# Side-chain swaps in a minibinder against a Deinococcus DUF4375 protein

The target was a DUF4375 domain-containing protein from Deinococcus, possibly a single domain of it. Its site was mostly helical, with a few loops, and mixed acidic, amide and hydrophobic side chains. No binder here was made or tested, and all structures and binding effects are predictions.

Target sequence: MSETLQPAPTAAATFTAQFDDYICAQLRPCNESRLDFAEFVDSLSQRNRHALAVQAFHGQVCNGGFSQWFGNGYYDDDLATLNRALARMEQTELVKAVAALIDRATQIIVNDDGYDAKHHDLSDHGYEALDGLDNAYYAVAEAFDALFSEYFMTWA

Starting binder, 94 residues: MPKKVFTKVEQEGDKVRIIIKYKDKTVVLELPVEYADGPRPYLITIKDGKGSVTDLEDLSTLEFEVEDMEPITLRITLGRSGDKIPDLVKQLSN

The predicted pose of the binder on its target:
Amino acid sequence: MSETLQPAPTAAATFTAQFDDYICAQLRPCNESRLDFAEFVDSLSQRNRHALAVQAFHGQVCNGGFSQWFGNGYYDDDLATLNRALARMEQTELVKAVAALIDRATQIIVNDDGYDAKHHDLSDHGYEALDGLDNAYYAVAEAFDALFSEYFMTWA
Amino acid sequence: MPKKVFTKVEQEGDKVRIIIKYKDKTVVLELPVEYADGPRPYLITIKDGKGSVTDLEDLSTLEFEVEDMEPITLRITLGRSGDKIPDLVKQLSN
Repeated sequence: MSETLQPAPTAAATFTAQFDDYICAQLRPCNESRLDFAEFVDSLSQRNRHALAVQAFHGQVCNGGFSQWFGNGYYDDDLATLNRALARMEQTELVKAVAALIDRATQIIVNDDGYDAKHHDLSDHGYEALDGLDNAYYAVAEAFDALFSEYFMTWA
Repeated sequence: MPKKVFTKVEQEGDKVRIIIKYKDKTVVLELPVEYADGPRPYLITIKDGKGSVTDLEDLSTLEFEVEDMEPITLRITLGRSGDKIPDLVKQLSN
């Protein structure tokens, strides 16, 4: 399916909302034609694949924390892409801070003795530890969303 | 700061479970699996011991009795059951 629609440059506060609508529009043909999700993801440009992973991360953590991001399967599905996006962005202190939070979340998850990748589940202790990361992300979340919006719009 | 509202979507057989946790309260809403024939937007409202799920395309509503919880409004877009298309959840501003 074509990826010819692109969002106009927008203020940081509206990026996630516009991208949710954009992503749903991209997913509808996949869902209706019963395409395999892996094939759908492989059909996306690298730019849109980065945006999907980053938007999902931002939206999930802002709504219910790292626990929600993990619990809805985004850690298992998106971590590699998320790390590639962060590595490609300009290595400002903000990008490094977000990458460090994701690395910390990864350490919590892989060391949790209740980690269940199939059901996207952790021990209660694992969820408590993930919850402990949330406030650090919330302190930078709006700035990071704006920075990613610029990265997306200036993709070269 | 928006409320932190843990929201998880699970499929279990012919049902979709939406698990919502806020502070020390947990609400579970169970929907028929055809509600996960997405992407399809739903409005979830929890208020005054009631939960509702409204299909935003046809406005049909399912209602539930739930434990008392501070008012919460969420928009959720459910993916198709059995596929790996992610469910999308976001809190709406009031």

The binder began by laying its N-terminal loop and first strand along target Asn63 to Asn72, while its last loop and eighth strand reached target Phe37, Tyr74 and Asp20. Each variant was built on the best design so far, called the reference, and compared with it.

## The loops at either end of the binder

The first variant was I44V+I85L+P86K. Binder Ile44, in the fourth strand, had no lasting contact with the target. In the last loop, Ile85 rested on target Leu27 and Phe37, and Pro86 on target Phe37 and Tyr74. With these swaps, the binder was predicted to hold the target far less firmly, and no reliable pose emerged. Replacing a rigid proline with a flexible, charged lysine beside two aromatic rings may have been costly, but the three swaps could not be separated.

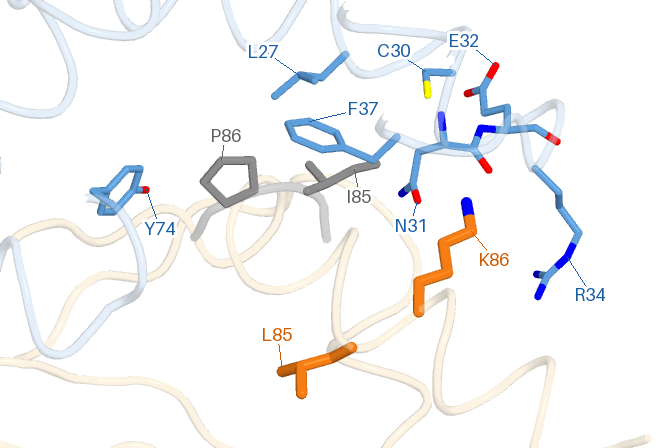
I85L+P86K laid onto the earlier pose near target Leu27, Phe37 and Tyr74, with old side chains gray, new ones orange and target residues blue. Here and below, any dashes link polar atoms that lie close in one sampled model; the text goes by what most predictions agree on, which may be fewer bonds.

Next came K4E+T7V+Q91K. Binder Lys4 lay against target Gly64 and Tyr138 and formed a salt bridge with Asp134. Binder Thr7 hydrogen-bonded to target Asn63 and, through its backbone, to Gln68 and Asn72, while the backbone of binder Gln91 also bonded to Asn63. Predicted binding showed a large loss, again without a dependable pose. Glutamate would face an aspartate of like charge, and valine lacks threonine's hydroxyl, so there was more than one plausible cause.

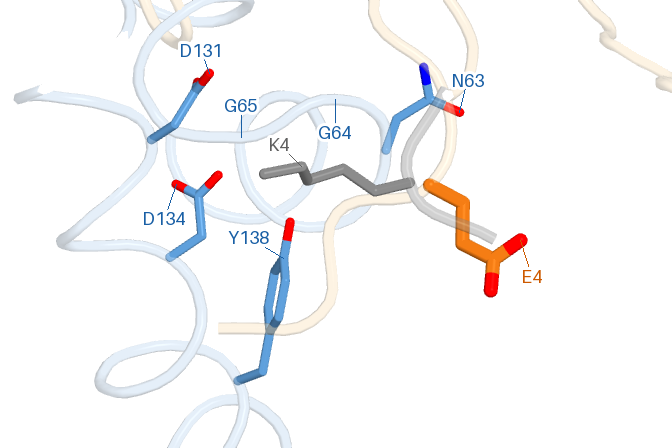
K4E laid onto the earlier pose, near target Asp131, Asp134 and Tyr138.

R80Y changed a binder loop residue that only grazed target Arg34 and Leu35. In the prediction, this variant roughly matched the reference. The tyrosine settled against target Phe37, a reasonable aromatic pairing, but that contact apparently added little, and the swap was not kept.

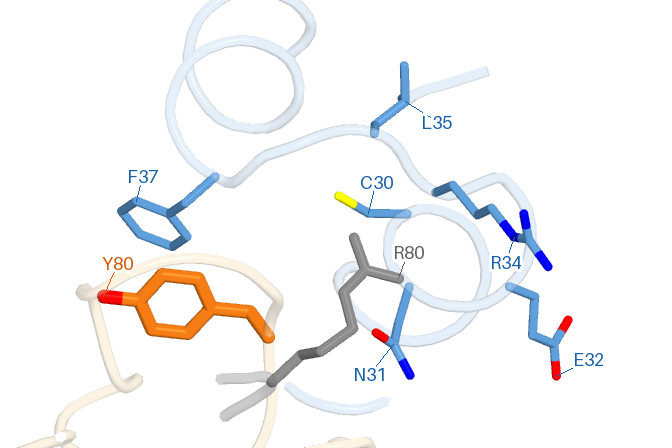
R80Y beside target Arg34, Leu35 and Phe37.

V5E altered the N-terminal loop where binder Val5 hydrogen-bonded through its backbone to target Asn63. The computed outlook for binding was strongly negative, and the complex could not be placed with confidence. Glutamate has the same backbone groups, so the contacts did not explain this directly. It may have disfavored the extended shape that valine prefers, or brought negative charge too near an acidic part of the target.

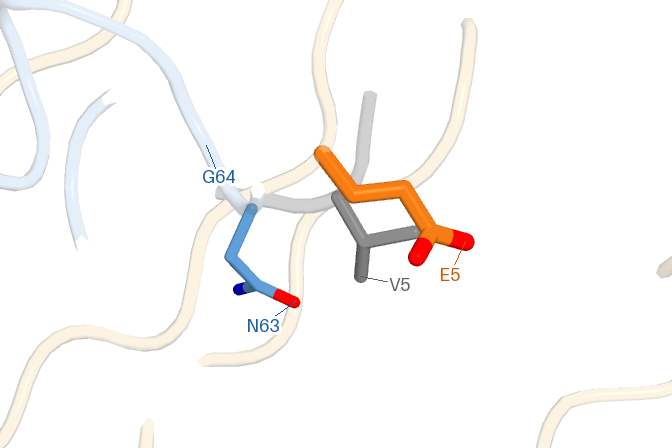
V5E laid onto the earlier pose, next to target Asn63 and Gly64.

## The late strands and the N-terminal segment

In T77R+D87F+V89I, binder Thr77 of the seventh strand had just brushed target Cys24. In the eighth strand, Asp87 had a backbone hydrogen bond to target Tyr74, and Val89 lightly touched target Gly59, Gln60, Asn63 and Gln68. These swaps made the modelled binder bind better, and it became the reference.

Arg77 now packed on target Cys24. Phe87 kept the backbone bond and lay against target Gln60 and Asn72, and Ile89 reached Gln60 and Asn63. The pose shifted, so that binder Asp37 paired with target Arg34 and binder Leu88 met target Ala56, while binder Met1 and Lys8 left target Tyr138 and Gly71, respectively. Larger nonpolar side chains probably covered the amide-rich surface more fully, though no single swap could be credited.

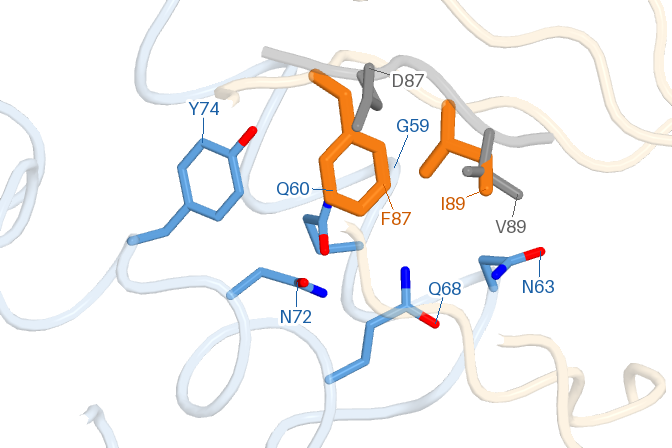
D87F+V89I against target Gln60, Asn63, Asn72 and Tyr74.

K4N+E57Q+R75F replaced three charged binder residues. Lys4 had been paired with target Asp134 and Arg75 with target Asp20, whereas Glu57 only skimmed target Arg28. The prediction flagged a large loss of affinity. Asn4 made only glancing contacts around target Asp134, and Gln57 and Phe75 made no persistent ones. Binder Leu88 gained packing on target Asp20, which presumably could not make up for the lost salt bridges.

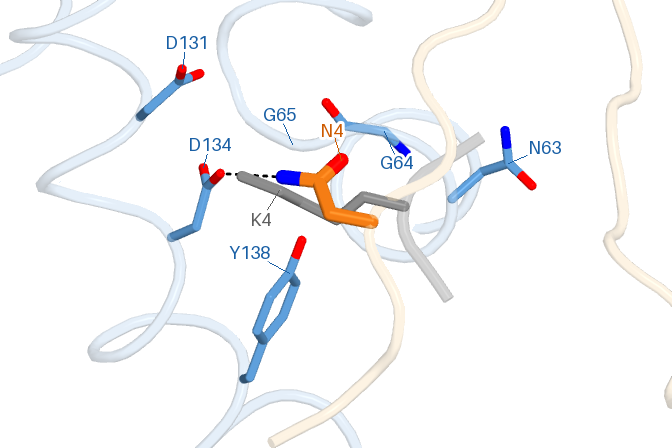
K4N near target Gly64, Asp134 and Tyr138.

The next variant was K4A+F6L+F87M. Besides the bridge from binder Lys4 to target Asp134, this involved binder Phe6, which sat on target Ser67 and Gln68, and binder Phe87, which covered target Gln60 and Asn72 and bonded through its backbone to Tyr74. The binder was predicted to grip far more weakly, and no trustworthy pose was found. Losing the charge or either flat ring could have contributed.

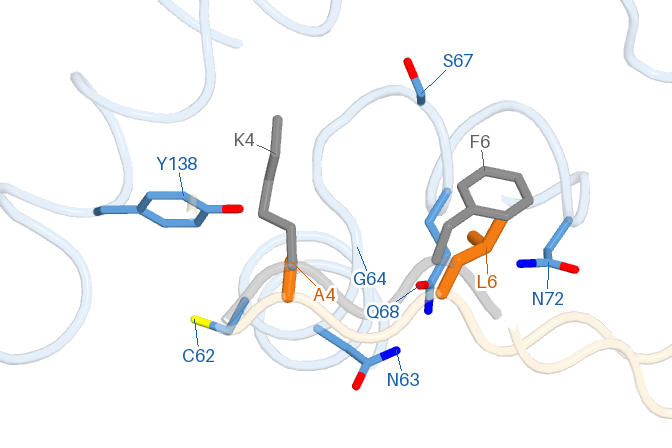
F6L+K4A laid onto the earlier pose, near target Ser67, Gln68 and Tyr138.

## Around target Asn63

Q91F replaced a binder glutamine that hydrogen-bonded to target Asn63 in the reference. The computed result was near parity. Phe91 packed on Asn63 instead, and the pose moved. Binder Lys8 gained contacts with target Gly71 and His120, and binder Glu57 paired with target Arg28, but binder Phe87 and Leu88 lost their packing. These gains and losses seemed to cancel, and Gln91 stayed.

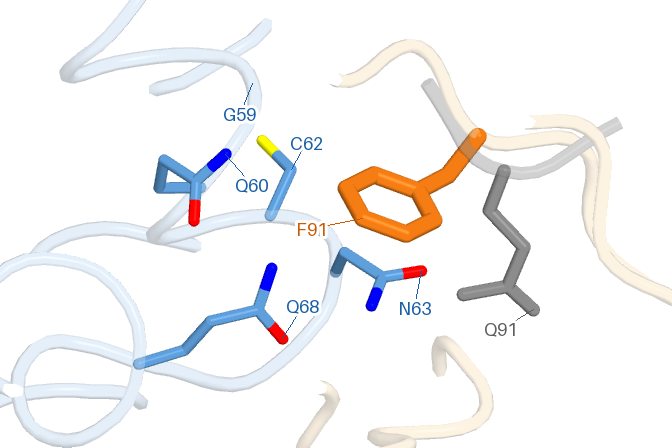
Q91F beside target Gln60 and Asn63.

T7I acted on another binder partner of target Asn63. Thr7 hydrogen-bonded to that residue, and its backbone bonded to target Gln68 and Asn72. This variant fell far short of the reference in predicted binding. Ile7 retained the backbone bonds but lost the bond to Asn63, and a new salt bridge from binder Glu57 to target Arg28 did not rescue it. Both side chains branch at the beta carbon, so the missing hydroxyl or the added bulk was the likely cause.

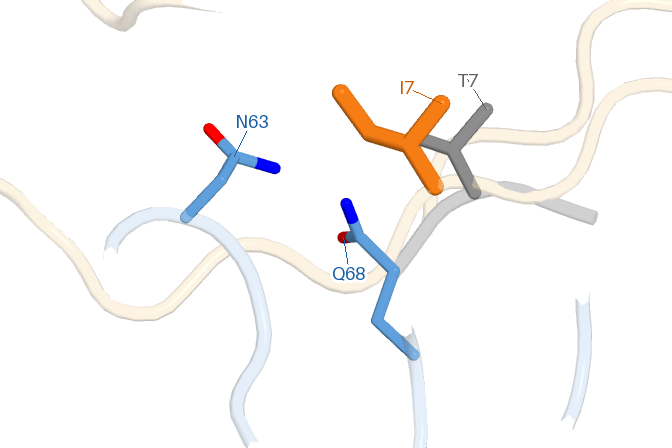
T7I next to target Asn63 and Gln68.

P2L+F6H+T7N changed the same stretch of the binder. Pro2 had scarcely reached target Tyr138, Phe6 lay on target Ser67 and Gln68, and Thr7 had its bonds to target Asn63, Gln68 and Asn72. The modelled outlook was much poorer. Leu2 gained packing on target Cys62 and Tyr138, and Asn7 kept threonine's hydrogen-bond partners, but His6 made only light contact. The pose shifted, and binder Val9 lost its backbone bond to target Asn72. The smaller, more polar ring may have seated the strand badly, although the other swaps could share the blame.

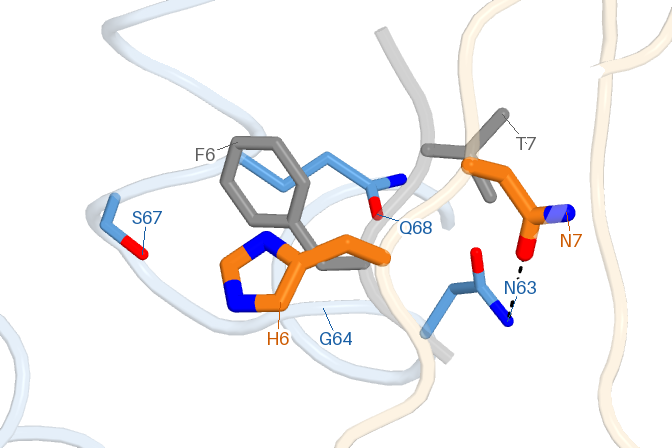
T7N+F6H along target Asn63, Ser67 and Gln68.

## The target's acidic side chains

K4Q changed only the binder lysine that formed the salt bridge with target Asp134. It made the binder bind much worse in the prediction. Gln4 looked well accommodated, packing on target Gly64 and Tyr138 and hydrogen-bonding to Asp134 and Tyr138, though binder Ile89 slipped off target Gln60. Neutral hydrogen bonds apparently could not replace a positive charge here. That reading also fitted the variants carrying glutamate, asparagine or alanine at this position.

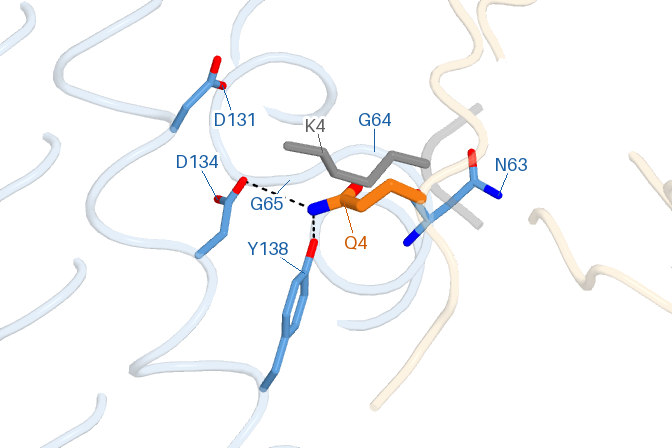
Q4 of the K4Q variant and the lysine it replaced, beside target Gly64, Asp134 and Tyr138.

I89R put a charge where binder Ile89 rested on target Gln60 and Asn63. The calculation pointed to a loss of affinity. Arg89 reached over to form a salt bridge with target Asp20, and the pose shifted. Binder Lys8 and Arg80 picked up target Gly71 and Arg34, respectively, but binder Phe87 left target Asn72 and binder Leu88 left target Ala56. The new bridge was probably worth less than the packing surrendered along the eighth strand.

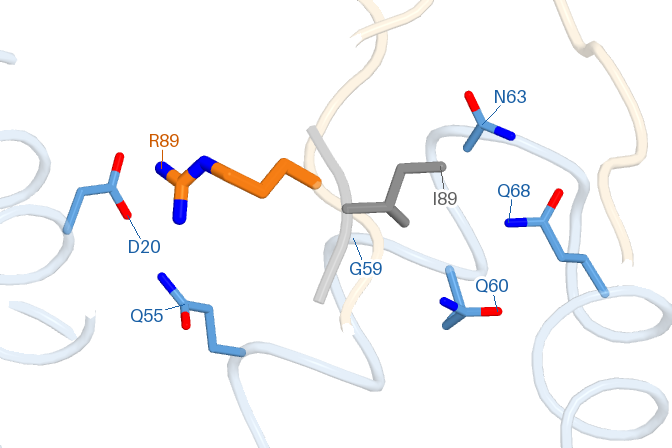
I89R with target Asp20, Gln60 and Asn63.

## The surface from target Cys24 to Phe37, and its neighbors

In K8I+D37A+R80E, binder Lys8 had rested on target Asn72, binder Asp37 had paired with target Arg34, and binder Arg80 had no stable contact. The binder was expected to hold on far less firmly, and its placement was unreliable. Alanine could not keep the salt bridge, and Glu80 may have been unwelcome near target Asp36, but neither idea was tested alone.

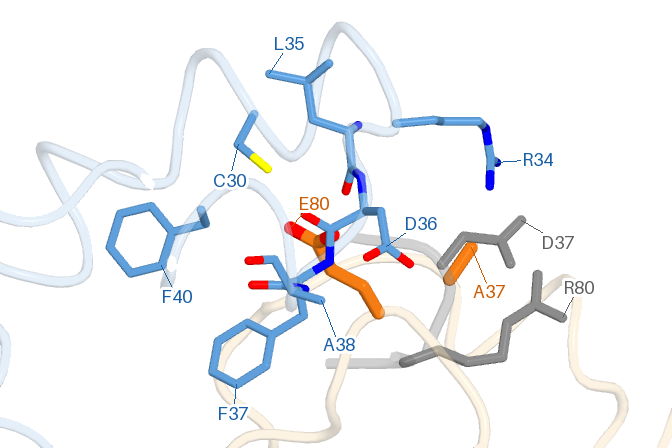
R80E+D37A laid onto the earlier pose, near target Arg34, Asp36 and Phe37.

R77I revisited the binder arginine that packed on target Cys24. Predicted binding showed a gain, and this variant became the reference. Ile77 itself only grazed target Cys24 and Leu27. Elsewhere, binder Glu57 paired with target Arg28 and binder Ser81 hydrogen-bonded to target Asp36 and the backbone of Ala38, while binder Val9 lost its bond to target Asn72. The benefit was probably indirect: a compact, uncharged side chain suited to a strand may have let the nearby loops settle against the target.

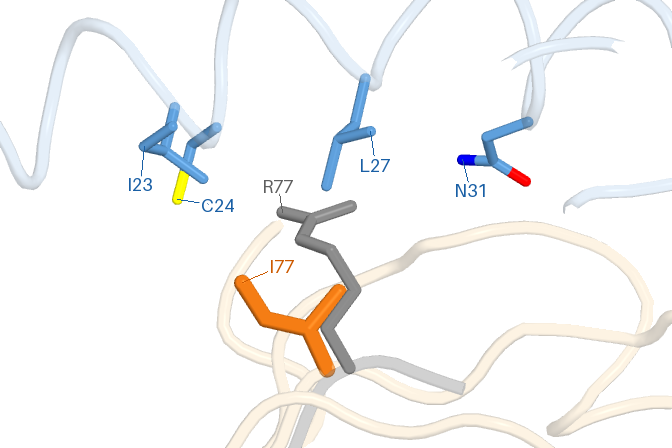
R77I near target Cys24 and Leu27.

In R80K+K84E+F87I, binder Arg80 had shared a backbone hydrogen bond with target Phe37. Binder Lys84 had paired with target Asp77 and bonded to His120, and binder Phe87 had packed on target Gln60 and Asn72, with backbone bonds to Gln60 and Tyr74. The variant underperformed the reference in computed binding.

Lys80 had no sustained contact, Glu84 sat near the like charge of target Asp77, and Ile87 kept only the bond to Tyr74. Binder Pro39 left target Cys30 and Phe37, and binder Ser81 released target Asp36. Binder Lys8, Val9 and Pro41 gained contacts, evidently not enough. Repulsion and the loss of the ring were both plausible contributors.

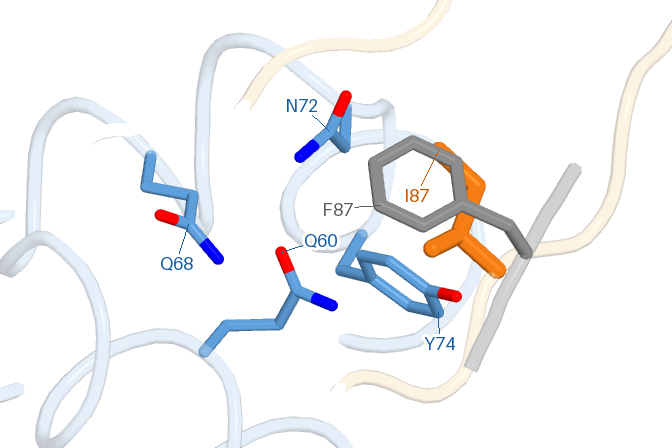
F87I beside target Gln60, Asn72 and Tyr74.

## The final design and the target's preferences

The best design was the R77I variant, which differed from the start by T77I+D87F+V89I. It was predicted to bind far better than the starting binder, with a confidently modelled interface.

Final binder: MPKKVFTKVEQEGDKVRIIIKYKDKTVVLELPVEYADGPRPYLITIKDGKGSVTDLEDLSTLEFEVEDMEPITLRIILGRSGDKIPFLIKQLSN

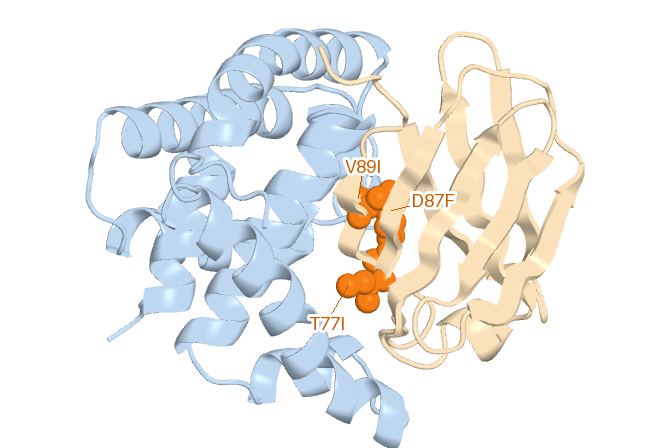
The final complex, with the target pale blue, the binder pale orange and the side chains that differ from the start as orange spheres.

The predictions favored keeping the binder's N-terminal segment intact. Lys4 supplied a positive charge to target Asp131 and Asp134, and Val5 and Thr7 hydrogen-bonded around target Asn63. Single swaps supported each of these, whereas the case for Phe6 on target Ser67 and Gln68 rested on combined swaps.

Over target Gln60, Asn63 and Asn72, the predictions favored nonpolar packing from binder Phe87 and Ile89, and near target Cys24 they preferred isoleucine to arginine at binder position 77. The final model also paired binder Arg75 and Lys90 with target Asp20, binder Lys84 with target Asp77, and binder Glu57 with target Arg28. Binder Pro39 and Pro86 rested on target Phe37. Positions 80 and 91 each tolerated an aromatic residue without benefit.

The predictions argued against neutralizing binder Lys4, putting glutamate at position 5, or replacing Thr7 with a bulkier nonpolar residue. They also discouraged trading the packing at position 89 for a salt bridge and, less certainly, placing acidic side chains opposite the target's aspartates.